The target is CheW, a bacterial chemotaxis protein, and the binder is a nanobody. The site sets a chemical problem: it is a largely greasy patch, which rewards nonpolar side chains, but charged residues border it, and those punish or reward a binder according to the charge it brings. All structures and outcomes here are computed, and no experiment has checked them.

Target sequence: MGMKDIIMFEIDEERYGFPIDFVREVVEVPKIMPVPETPDFLLGIINLRGEILAVIDTKMRLGLSKTQVDDMSKLIIVESDEHKAGFLVRKLPSVIHIDEEKIVDENFSLSPKVDAKYIAGVVEEEFLVILRPEKLLSVNVD

Starting nanobody: EVQLVESGGGVVQPGGSLRLSCVASRIDLALSVVAWYRQTPGNQRDWLATIVPNWMITYADSVKGRFTVSRDNAKNTVYLQMNSLRPEDTALYYCRDFINNYWGQGTLVTVSS

Modelled complex:
């Protein structure tokens, strides 16, 4: 019997999440310094206690429309291997505890808006799409 | 005083390759946003590529697929690998630190038959 902890957030009233093993912290959004000449989903960079990190508009990174940064925004710090960045979400995300046996990793069609390459699995009774943080962090494709 | 020093420029035939280096002193390039630019006489500097800490790299359309940026943190160096060079790539090439807004002196690349 295995339990998987997922940090969950909502985009357009749909549930998405990252496996918590990839999440380092959730913080208030610091002042973002824009970086010109970068993809639209890169909102800029922040200085988090001396560390310079990219800030990614999660909605745009998933191929959806841009989100405005406001006082309800939060930043999920995600790390996989040598890549690390902040993913912008609206509202404080929450942790949910999922039975690993309920995660379906193939033959799902819950969320056609998001490219399947970004999907690690689906928990259909929770209407939750579990994302692949390593794929979302992988922007260095030629 | 922060210094950025470009090197690796030279004369090369069309279709050739060169690797440029940007070495920094008194700043850690692993903690900075570094970009490559180039400039021809009488023109503004053209942006080529940007590397953001922890791996994110973006390229101008004019060089995508031909130019590659990489970083060696142990040497505090950012590289620009230039392949399939064309005469229009002839320019003075600069690196820039966005965080502190410093520029290097430039290294000249000449592509001629």
């Amino acid at each position: 019997m295995g339990m998987k902890d997922i940090i969950m957030f909502e985009i357009d009233e749909e549930r998405y999440g990252f496996p918590i093993d990839f999440v380092r912290e959730v913080v208030e959004v610091p002042k973002i310094m824009p970086v010109p000449e970068t993809p639209d989903f890169l909102l800029g960079i922040i200085n988090l206690r001396g560390e310079i990190l990219a800030v990614i508009d999660t909605k745009m990174r998933l191929g959806l429309s841009k989100t405005q940064v406001d006082d309800m925004s939060k930043l999920i710090i995600v790390e996989s291997d040598e890549h690390k960045a902040g993913f912008l979400v609206r509202k404080l995300p929450s942790v949910i505890h999922i039975d690993e046996e309920k995660i379906v990793d193939e033959n799902f069609s819950l969320s056609p808006k998001v490219d399947a390459k970004y999907i690690a699995g689906v928990v259909e009774e929770e209407f939750l799409v579990i994302l692949r943080p390593e794929k979302l962090l992988s922007v260095n494709v030629d | 005083e922060v210094q950025l020093v470009e090197s690796g420029g030279g004369v090369v035939q069309p279709g050739g390759s060169l690797r440029l280096s940007c070495v920094a002193s008194r700043i850690d390039l692993a903690l900075s946003v570094v970009a490559w630019y180039r400039q021809t006489p009488g023109n503004q500097r053209d942006w080529l590529a940007t590397i953001v800490p922890n791996w994110m790299i973006t390229y101008a359309d004019s060089v995508k697929g031909r130019f590659t940026v990489s970083r060696d943190n142990a040497k505090n160096t950012v590289y620009l690998q230039m392949n399939s060079l064309r005469p229009e790539d002839t320019a003075l090439y600069y690196c820039r630190d966005f965080i502190n807004n410093y520029w290097g002196q430039g290294t000249l690349v000449t592509v001629s038959s």

The target's nonpolar surface includes M33, V35, P36, P39, F41, L42, I45, I52, A54, I56 and V139. Around it lie E37, E82, H83 and K84. The starting nanobody reaches this surface mainly with its second CDR, helped by V33 in CDR1 and F98 in CDR3. In each round, mutations are made to the best design so far, called the reference.

### Round 1: positions 52, 58 and 99

The starting design is the reference. What happens when V52→I/T58→F in CDR2 are joined by I99→V in CDR3?

Prediction: The triple mutation is superior by the score and becomes the reference. T58 packs on the target's P39, and its side chain hydrogen-bonds to the backbone of E37. F58 gives up that bond but packs on T38, P39, L42 and V139. Binder W55 also gains F41, L42 and A54, while I52 and V99 keep only the light contacts of their predecessors. The larger aromatic surface of F58 probably helps, though the three changes are not separated.

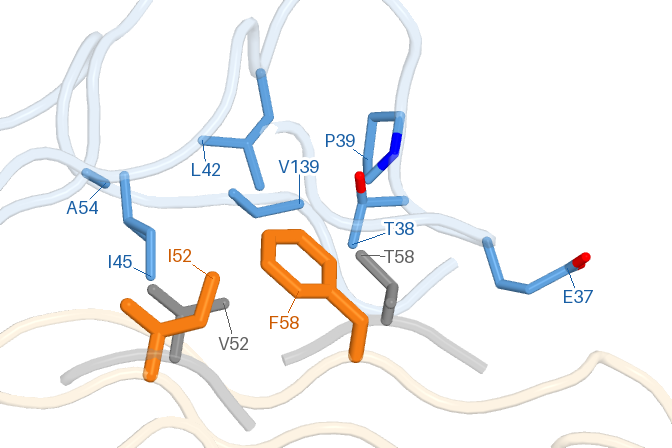
T58→F and V52→I, with the old side chains gray, the new ones orange and the target's residues blue, including E37, P39, L42 and V139. Only one of the repeated predictions is pictured each time, with dashes for its possible hydrogen bonds; only those that persist from model to model count as bonds in the text.

### Round 2: positions 50, 54 and 58

Can CDR2 accept T50→V/N54→S/F58→M?

Prediction: This combination is a poorer predicted binder, so the reference stays. In the reference, F58 covers T38, P39, L42 and V139, N54 shares a backbone-to-backbone hydrogen bond with the target's K84, and T50 lightly meets V35. The mutant's interface is not placed with confidence, so its contacts cannot explain the loss.

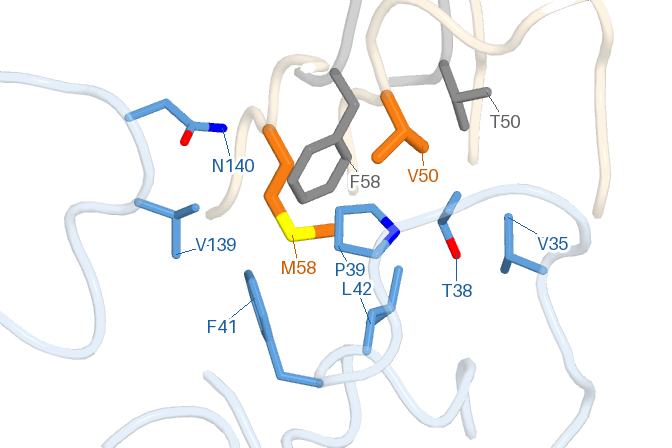
F58→M and T50→V, drawn with target residues including V35, P39, L42 and V139.

### Round 3: positions 33 and 98

V33→I in CDR1 adds a little nonpolar bulk, and F98→Y in CDR3 adds a hydroxyl. Does the pair help?

Prediction: The pair is predicted to be damaging, and the reference is unchanged. I33 keeps V33's packing on the target's I45 and adds V35, while Y98 still packs on V35 and P36 as F98 does. Nothing in these contacts accounts for the result.

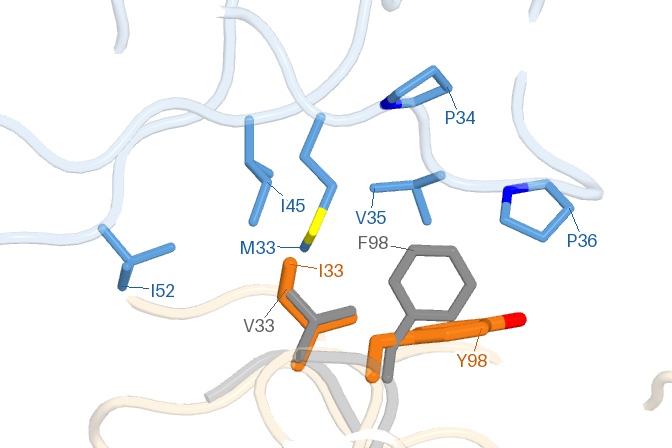
F98→Y and V33→I beside the target's M33, V35, P36 and I45.

### Round 4: positions 55 and 58

In CDR2, how does W55→Q/F58→M compare with the reference?

Prediction: It is inferior by the score and is not carried forward. W55 packs on the target's F41, L42, A54, I56, H83 and V139, and its side chain hydrogen-bonds to the backbone of L137. Q55 only grazes E82 and H83. M58 holds T38, P39 and L42 but loses V139. A small polar side chain likely cannot replace the broad tryptophan, although F58→M may contribute.

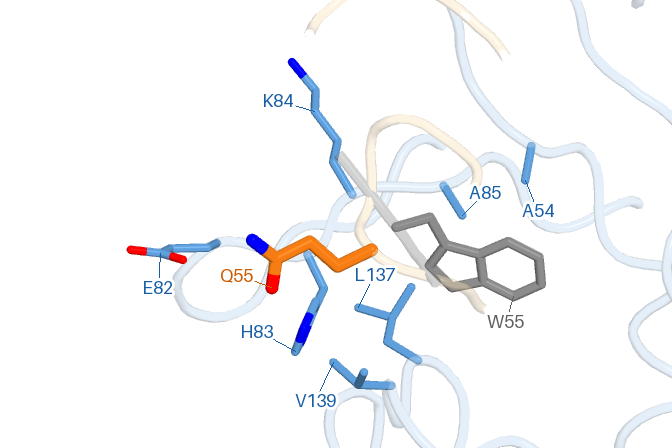
W55→Q near target residues including A54, H83, L137 and V139.

### Round 5: positions 33, 55 and 56

V33→I/W55→Q/M56→I changes one CDR1 and two CDR2 residues. Is the set tolerated?

Prediction: No, it is far inferior by the score, and the reference remains. At stake are V33's packing on the target's I45, M56's on V139 and the wide footprint of W55. The new interface has no reliable placement, so what replaces them is unknown. Losing tryptophan's nonpolar surface is a plausible part of the cost.

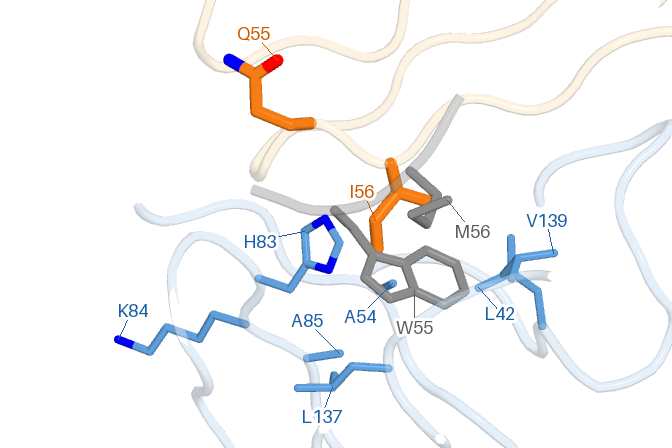
W55→Q and M56→I laid onto the reference's pose, near the target's L42, H83, L137 and V139.

### Round 6: positions 54 and 55

Could N54→T/W55→R exploit the polar edge of the site?

Prediction: The pair is a poorer predicted binder, so the reference holds. T54 packs on the target's K84, and its side chain hydrogen-bonds to K84's backbone. R55 forms a salt bridge with E82 and a backbone hydrogen bond to H83. Yet W55's packing on F41, L42, A54, I56 and V139 disappears, and the new polar contacts probably do not repay that nonpolar loss.

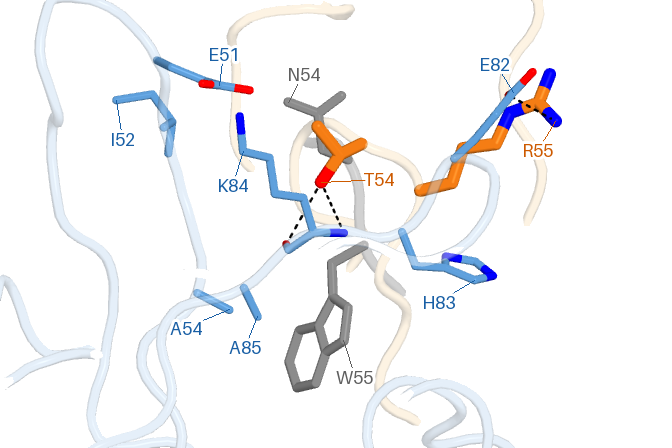
W55→R and N54→T near the target's E51, A54, E82, H83 and K84.

### Round 7: positions 54, 56 and 98

N54→D/M56→L alters CDR2, and F98→E brings a second negative charge, in CDR3. Where does this leave the design?

Prediction: It is tolerated, scoring about level with the reference, which stays in place. D54 loses N54's backbone bond to the target's K84 and settles on nothing. L56 still packs on V139, and E98 only lightly meets M33 and P36. W55 gains a backbone hydrogen bond to N140 but drops F41, L42 and A54. The contacts look thinner and do not explain the level result.

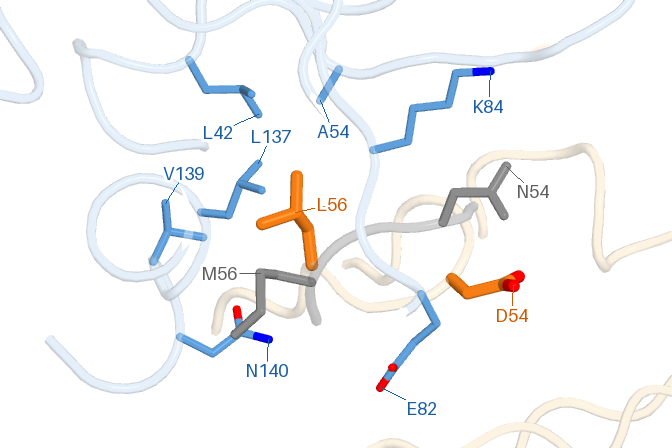
M56→L and N54→D near target residues including L42, K84, V139 and N140.

### Round 8: positions 31, 58 and 99

L31→G in CDR1, F58→M in CDR2 and V99→L in CDR3 are made together. Better, worse or neither?

Prediction: Neither; L31→G/F58→M/V99→L roughly matches the reference and does not replace it. M58 keeps T38 and P39 but loses the target's L42 and V139, and W55 lets go of H83. L99 now packs on the target's I52, which G31 touches as lightly as L31 does. The nonpolar contact gained at 99 may offset what is lost at 58.

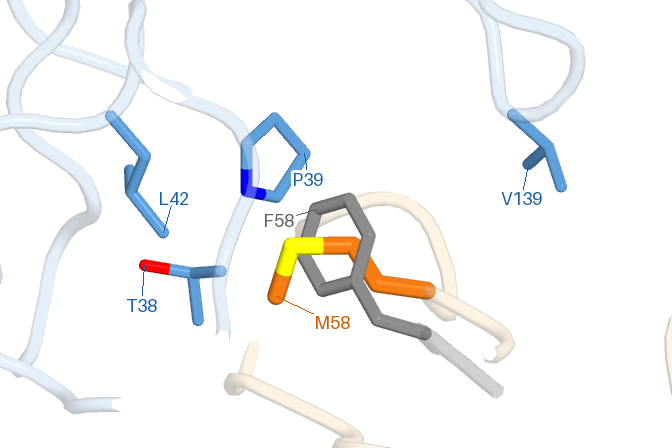
F58→M beside the target's T38, P39, L42 and V139.

### Round 9: positions 53, 55 and 99

Suppose CDR2 takes two positive charges and CDR3 a smaller side chain: P53→K/W55→R/V99→A. What follows?

Prediction: The set is predicted to be severely damaging, and the reference stands. P53 packs on the target's I52, W55 spans the greasy patch, and V99 lightly touches M33 and I45. No trustworthy pose emerges for the mutant. Placing charge against nonpolar surface is a likely cost, but no single mutation can be blamed.

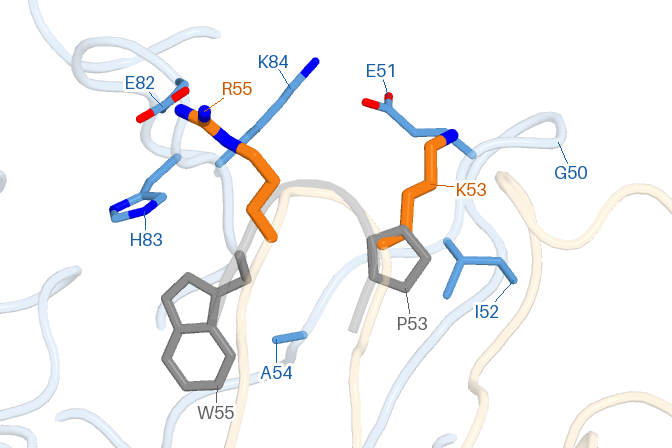
W55→R and P53→K laid onto the reference's pose, near the target's E51, I52, E82 and K84.

### Round 10: positions 54 and 98

Is N54→A in CDR2, paired with F98→N in CDR3, an improvement?

Prediction: It is not; the pair is inferior by the score, and the reference is kept. A54 retains the backbone-to-backbone hydrogen bond with the target's K84 and packs on that residue too. N98 keeps P36 but loses V35, which binder V33 picks up, while W55 loses H83. These modest exchanges do not single out a cause.

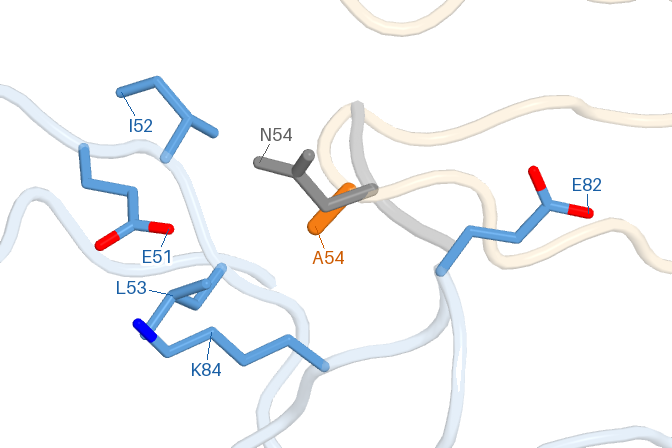
N54→A near the target's E51, I52, E82 and K84.

### Round 11: positions 54 and 98

Now the same two positions both turn acidic, N54→D/F98→E, with M56 left alone. How does the pair fare?

Prediction: It is a better predicted binder and becomes the reference. D54 lightly touches the target's E82, H83 and K84, and E98 packs on P36 alone. V33 gains V35, I52 gains I45, and W55 trades F41, L42 and A54 for L137. The contacts explain the gain only in part. Round 7 carries these mutations plus M56→L and merely draws level, so keeping M56 appears worthwhile here.

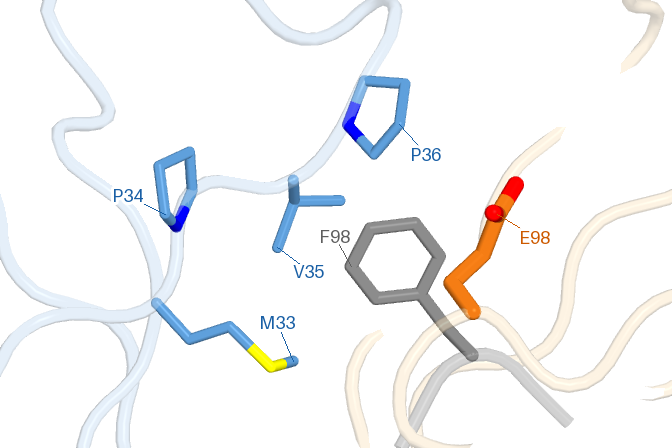
F98→E near the target's M33, P34, V35 and P36.

### Round 12: positions 30, 56 and 99

What do A30→S in CDR1, M56→L in CDR2 and V99→I in CDR3 do together?

Prediction: A30→S/M56→L/V99→I is predicted to be damaging, leaving the reference as it was. Position 30 has no steady target contact before or after. I99 keeps M33 and adds the target's I45, but L56 holds only V139, where M56 also packs on A54 and I56. That lost nonpolar packing may outweigh the gain at 99.

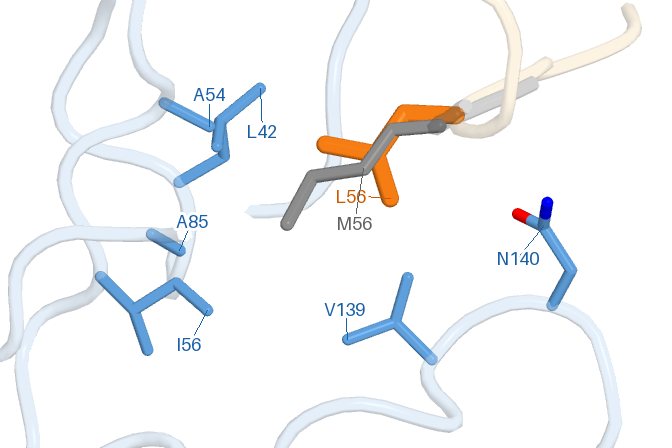
M56→L near target residues including L42, A54, I56 and V139.

### Round 13: positions 54 and 56

D54→E keeps the charge but lengthens the side chain, while M56→I changes its neighbor's shape. Does CDR2 benefit?

Prediction: The double mutation is a poorer predicted binder and is set aside. E54 packs on the target's K84 but lies close to E51 and E79, whose like charge may repel it. I56 keeps A54 but loses I56 and V139 of the target. W55 swaps H83 and L137 for E82, I52 gains A54, and V33 loses V35.

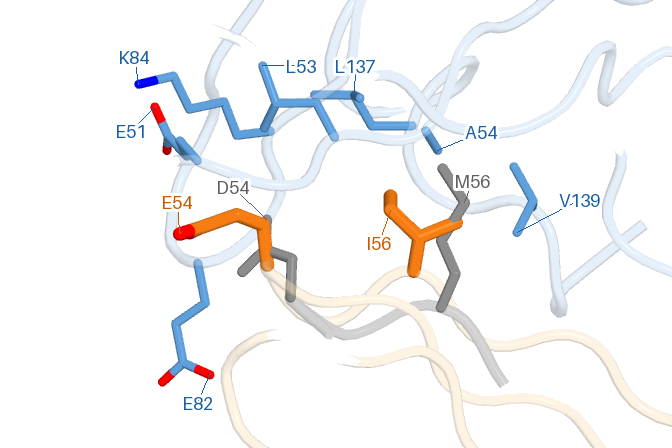
M56→I and D54→E near the target's E51, A54, K84 and V139.

### Round 14: positions 50, 55 and 58

Three CDR2 residues change at once in T50→V/W55→R/F58→Y. Can the loop absorb this?

Prediction: Apparently not: the set is far inferior by the score, and the reference survives. There, W55 packs on the target's H83, L137 and V139, F58 on T38, P39, L42 and V139, and T50 lightly meets V35 and P36. The mutant has no dependable pose. Swapping tryptophan for a charged side chain is a reasonable suspect, not an isolated cause.

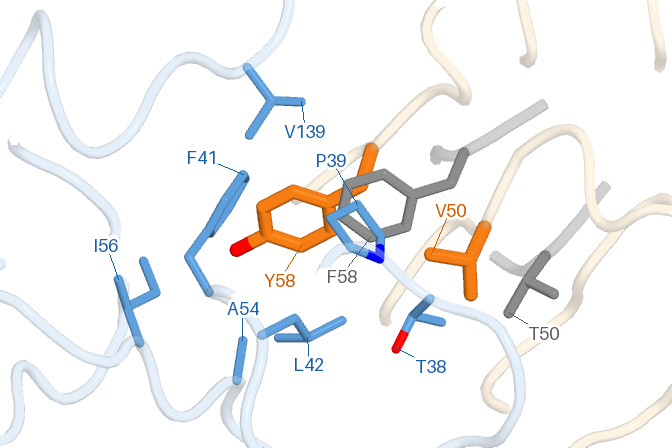
F58→Y and T50→V near target residues including P39, F41, L42 and V139.

### Round 15: positions 31, 53 and 99

L31→Q makes CDR1 more polar, P53→V alters CDR2, and V99→I enlarges a CDR3 side chain. What is the verdict?

Prediction: L31→Q/P53→V/V99→I is predicted to be advantageous and becomes the reference. Q31 only brushes the target's I52, where L31 packs, and V53 keeps P53's packing there. I99 holds M33 and adds I45 and I52, perhaps because it is larger. M56 trades I56 for L42, and binder I52 loses I45. The three contributions remain unseparated.

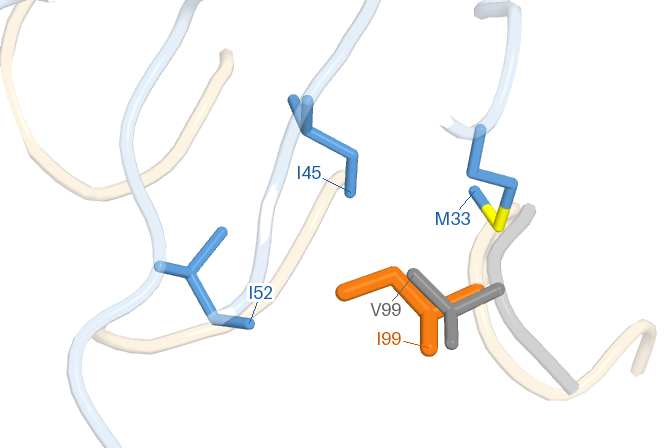
V99→I beside the target's M33, I45 and I52.

### Round 16: positions 55, 56 and 99

Can the reference withstand W55→Q/M56→T in CDR2 together with I99→V in CDR3?

Prediction: It cannot; this is a much poorer predicted binder, and the reference stays. W55 packs on the target's H83 and L137 with a backbone hydrogen bond to N140, M56 on L42, A54 and V139, and I99 on M33, I45 and I52. The new pose is too uncertain to read. Polar Q55 and T56 probably suit the nonpolar surface less well.

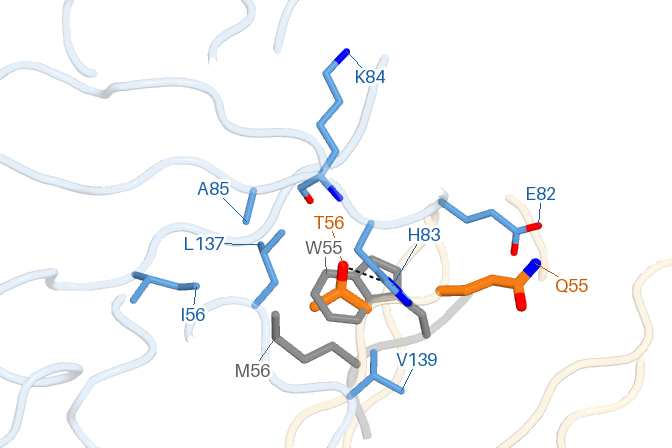
M56→T and W55→Q near target residues including I56, H83, L137 and V139.

### Round 17: positions 52 and 53

I52→K/V53→P puts a charge in CDR2 and returns position 53 to its starting residue. Is this harmless?

Prediction: Far from it: the pair is predicted to be strongly damaging and is not adopted. I52 lightly touches the target's L42, I45 and A54, and V53 packs on its I52. The mutant's placement is not reliable. Earlier references carry P53, so charged K52 among nonpolar residues is the likelier problem, though the pair is not split.

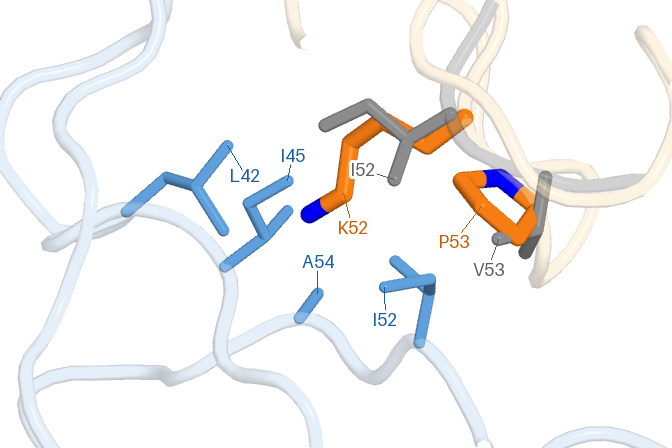
I52→K and V53→P laid onto the reference's pose, near the target's L42, I45, I52 and A54.

### Round 18: positions 52 and 98

I52→L in CDR2 is a subtle change, while E98→R in CDR3 reverses a charge. Does the pair pay off?

Prediction: No, it is far inferior by the score, so the reference stands. On paper much improves: L52 packs on the target's V35, I45 and A54, R98 keeps P36 and forms a salt bridge with E37, binder Y37 packs on and hydrogen-bonds to E37, and W55 gains A85. Against this, V53 and I99 both lose the target's I52. The contacts do not explain so large a drop.

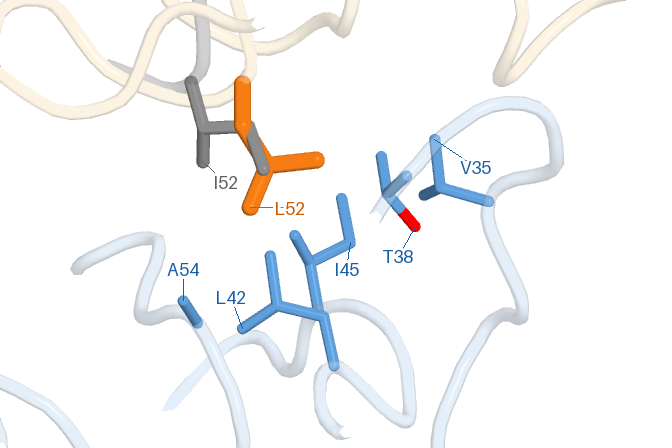
I52→L near the target's V35, L42, I45 and A54.

### The final design

The overall best is the reference set in round 15. Relative to the start it carries L31→Q/V52→I/P53→V/N54→D/T58→F/F98→E, with position 99 back at isoleucine. It is a far better predicted binder than the starting design, and its modelled interface is confident.

Final nanobody: EVQLVESGGGVVQPGGSLRLSCVASRIDLAQSVVAWYRQTPGNQRDWLATIIVDWMIFYADSVKGRFTVSRDNAKNTVYLQMNSLRPEDTALYYCRDEINNYWGQGTLVTVSS

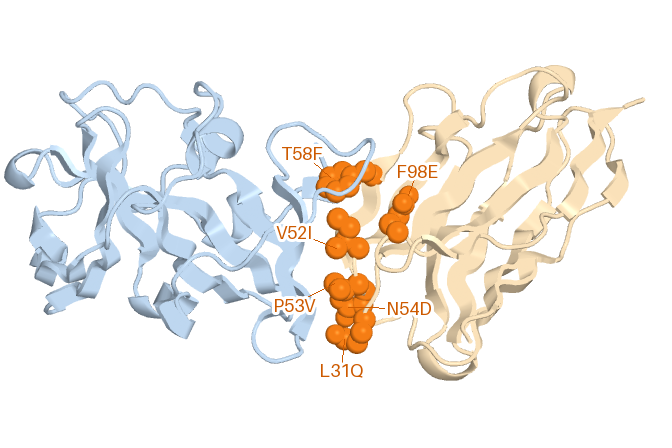
The whole final complex, with the target pale blue, the binder pale orange and the side chains that differ from the start shown as orange spheres.

### What this target wants from a binder

The predictions favor a nonpolar CDR2 core. W55 is its clearest anchor: every design that replaces it with Q or R scores worse, though always alongside other mutations. M56 is also best kept, since L, I and T bring no gain. Position 58 favors F: M falls behind or at best draws level, and Y appears only in a failing combination. Position 52 favors I, with K and L both in designs that fall far behind.

Around this core, V53 and a nonpolar residue at 99 suit the target's I52 and its neighbors. Both I and V at 99 appear in improved designs, so the choice between them is unsettled. V33 is better left alone than changed to I, as far as paired mutations can show. Position 31 tolerates polarity.

At the edges, D54 and E98 are favored as a pair, but neither is tested alone. The longer E54 does worse, and R98 does not pay off despite its salt bridge. The main thing to avoid is trading broad nonpolar packing for a polar or charged contact, however attractive that one contact looks.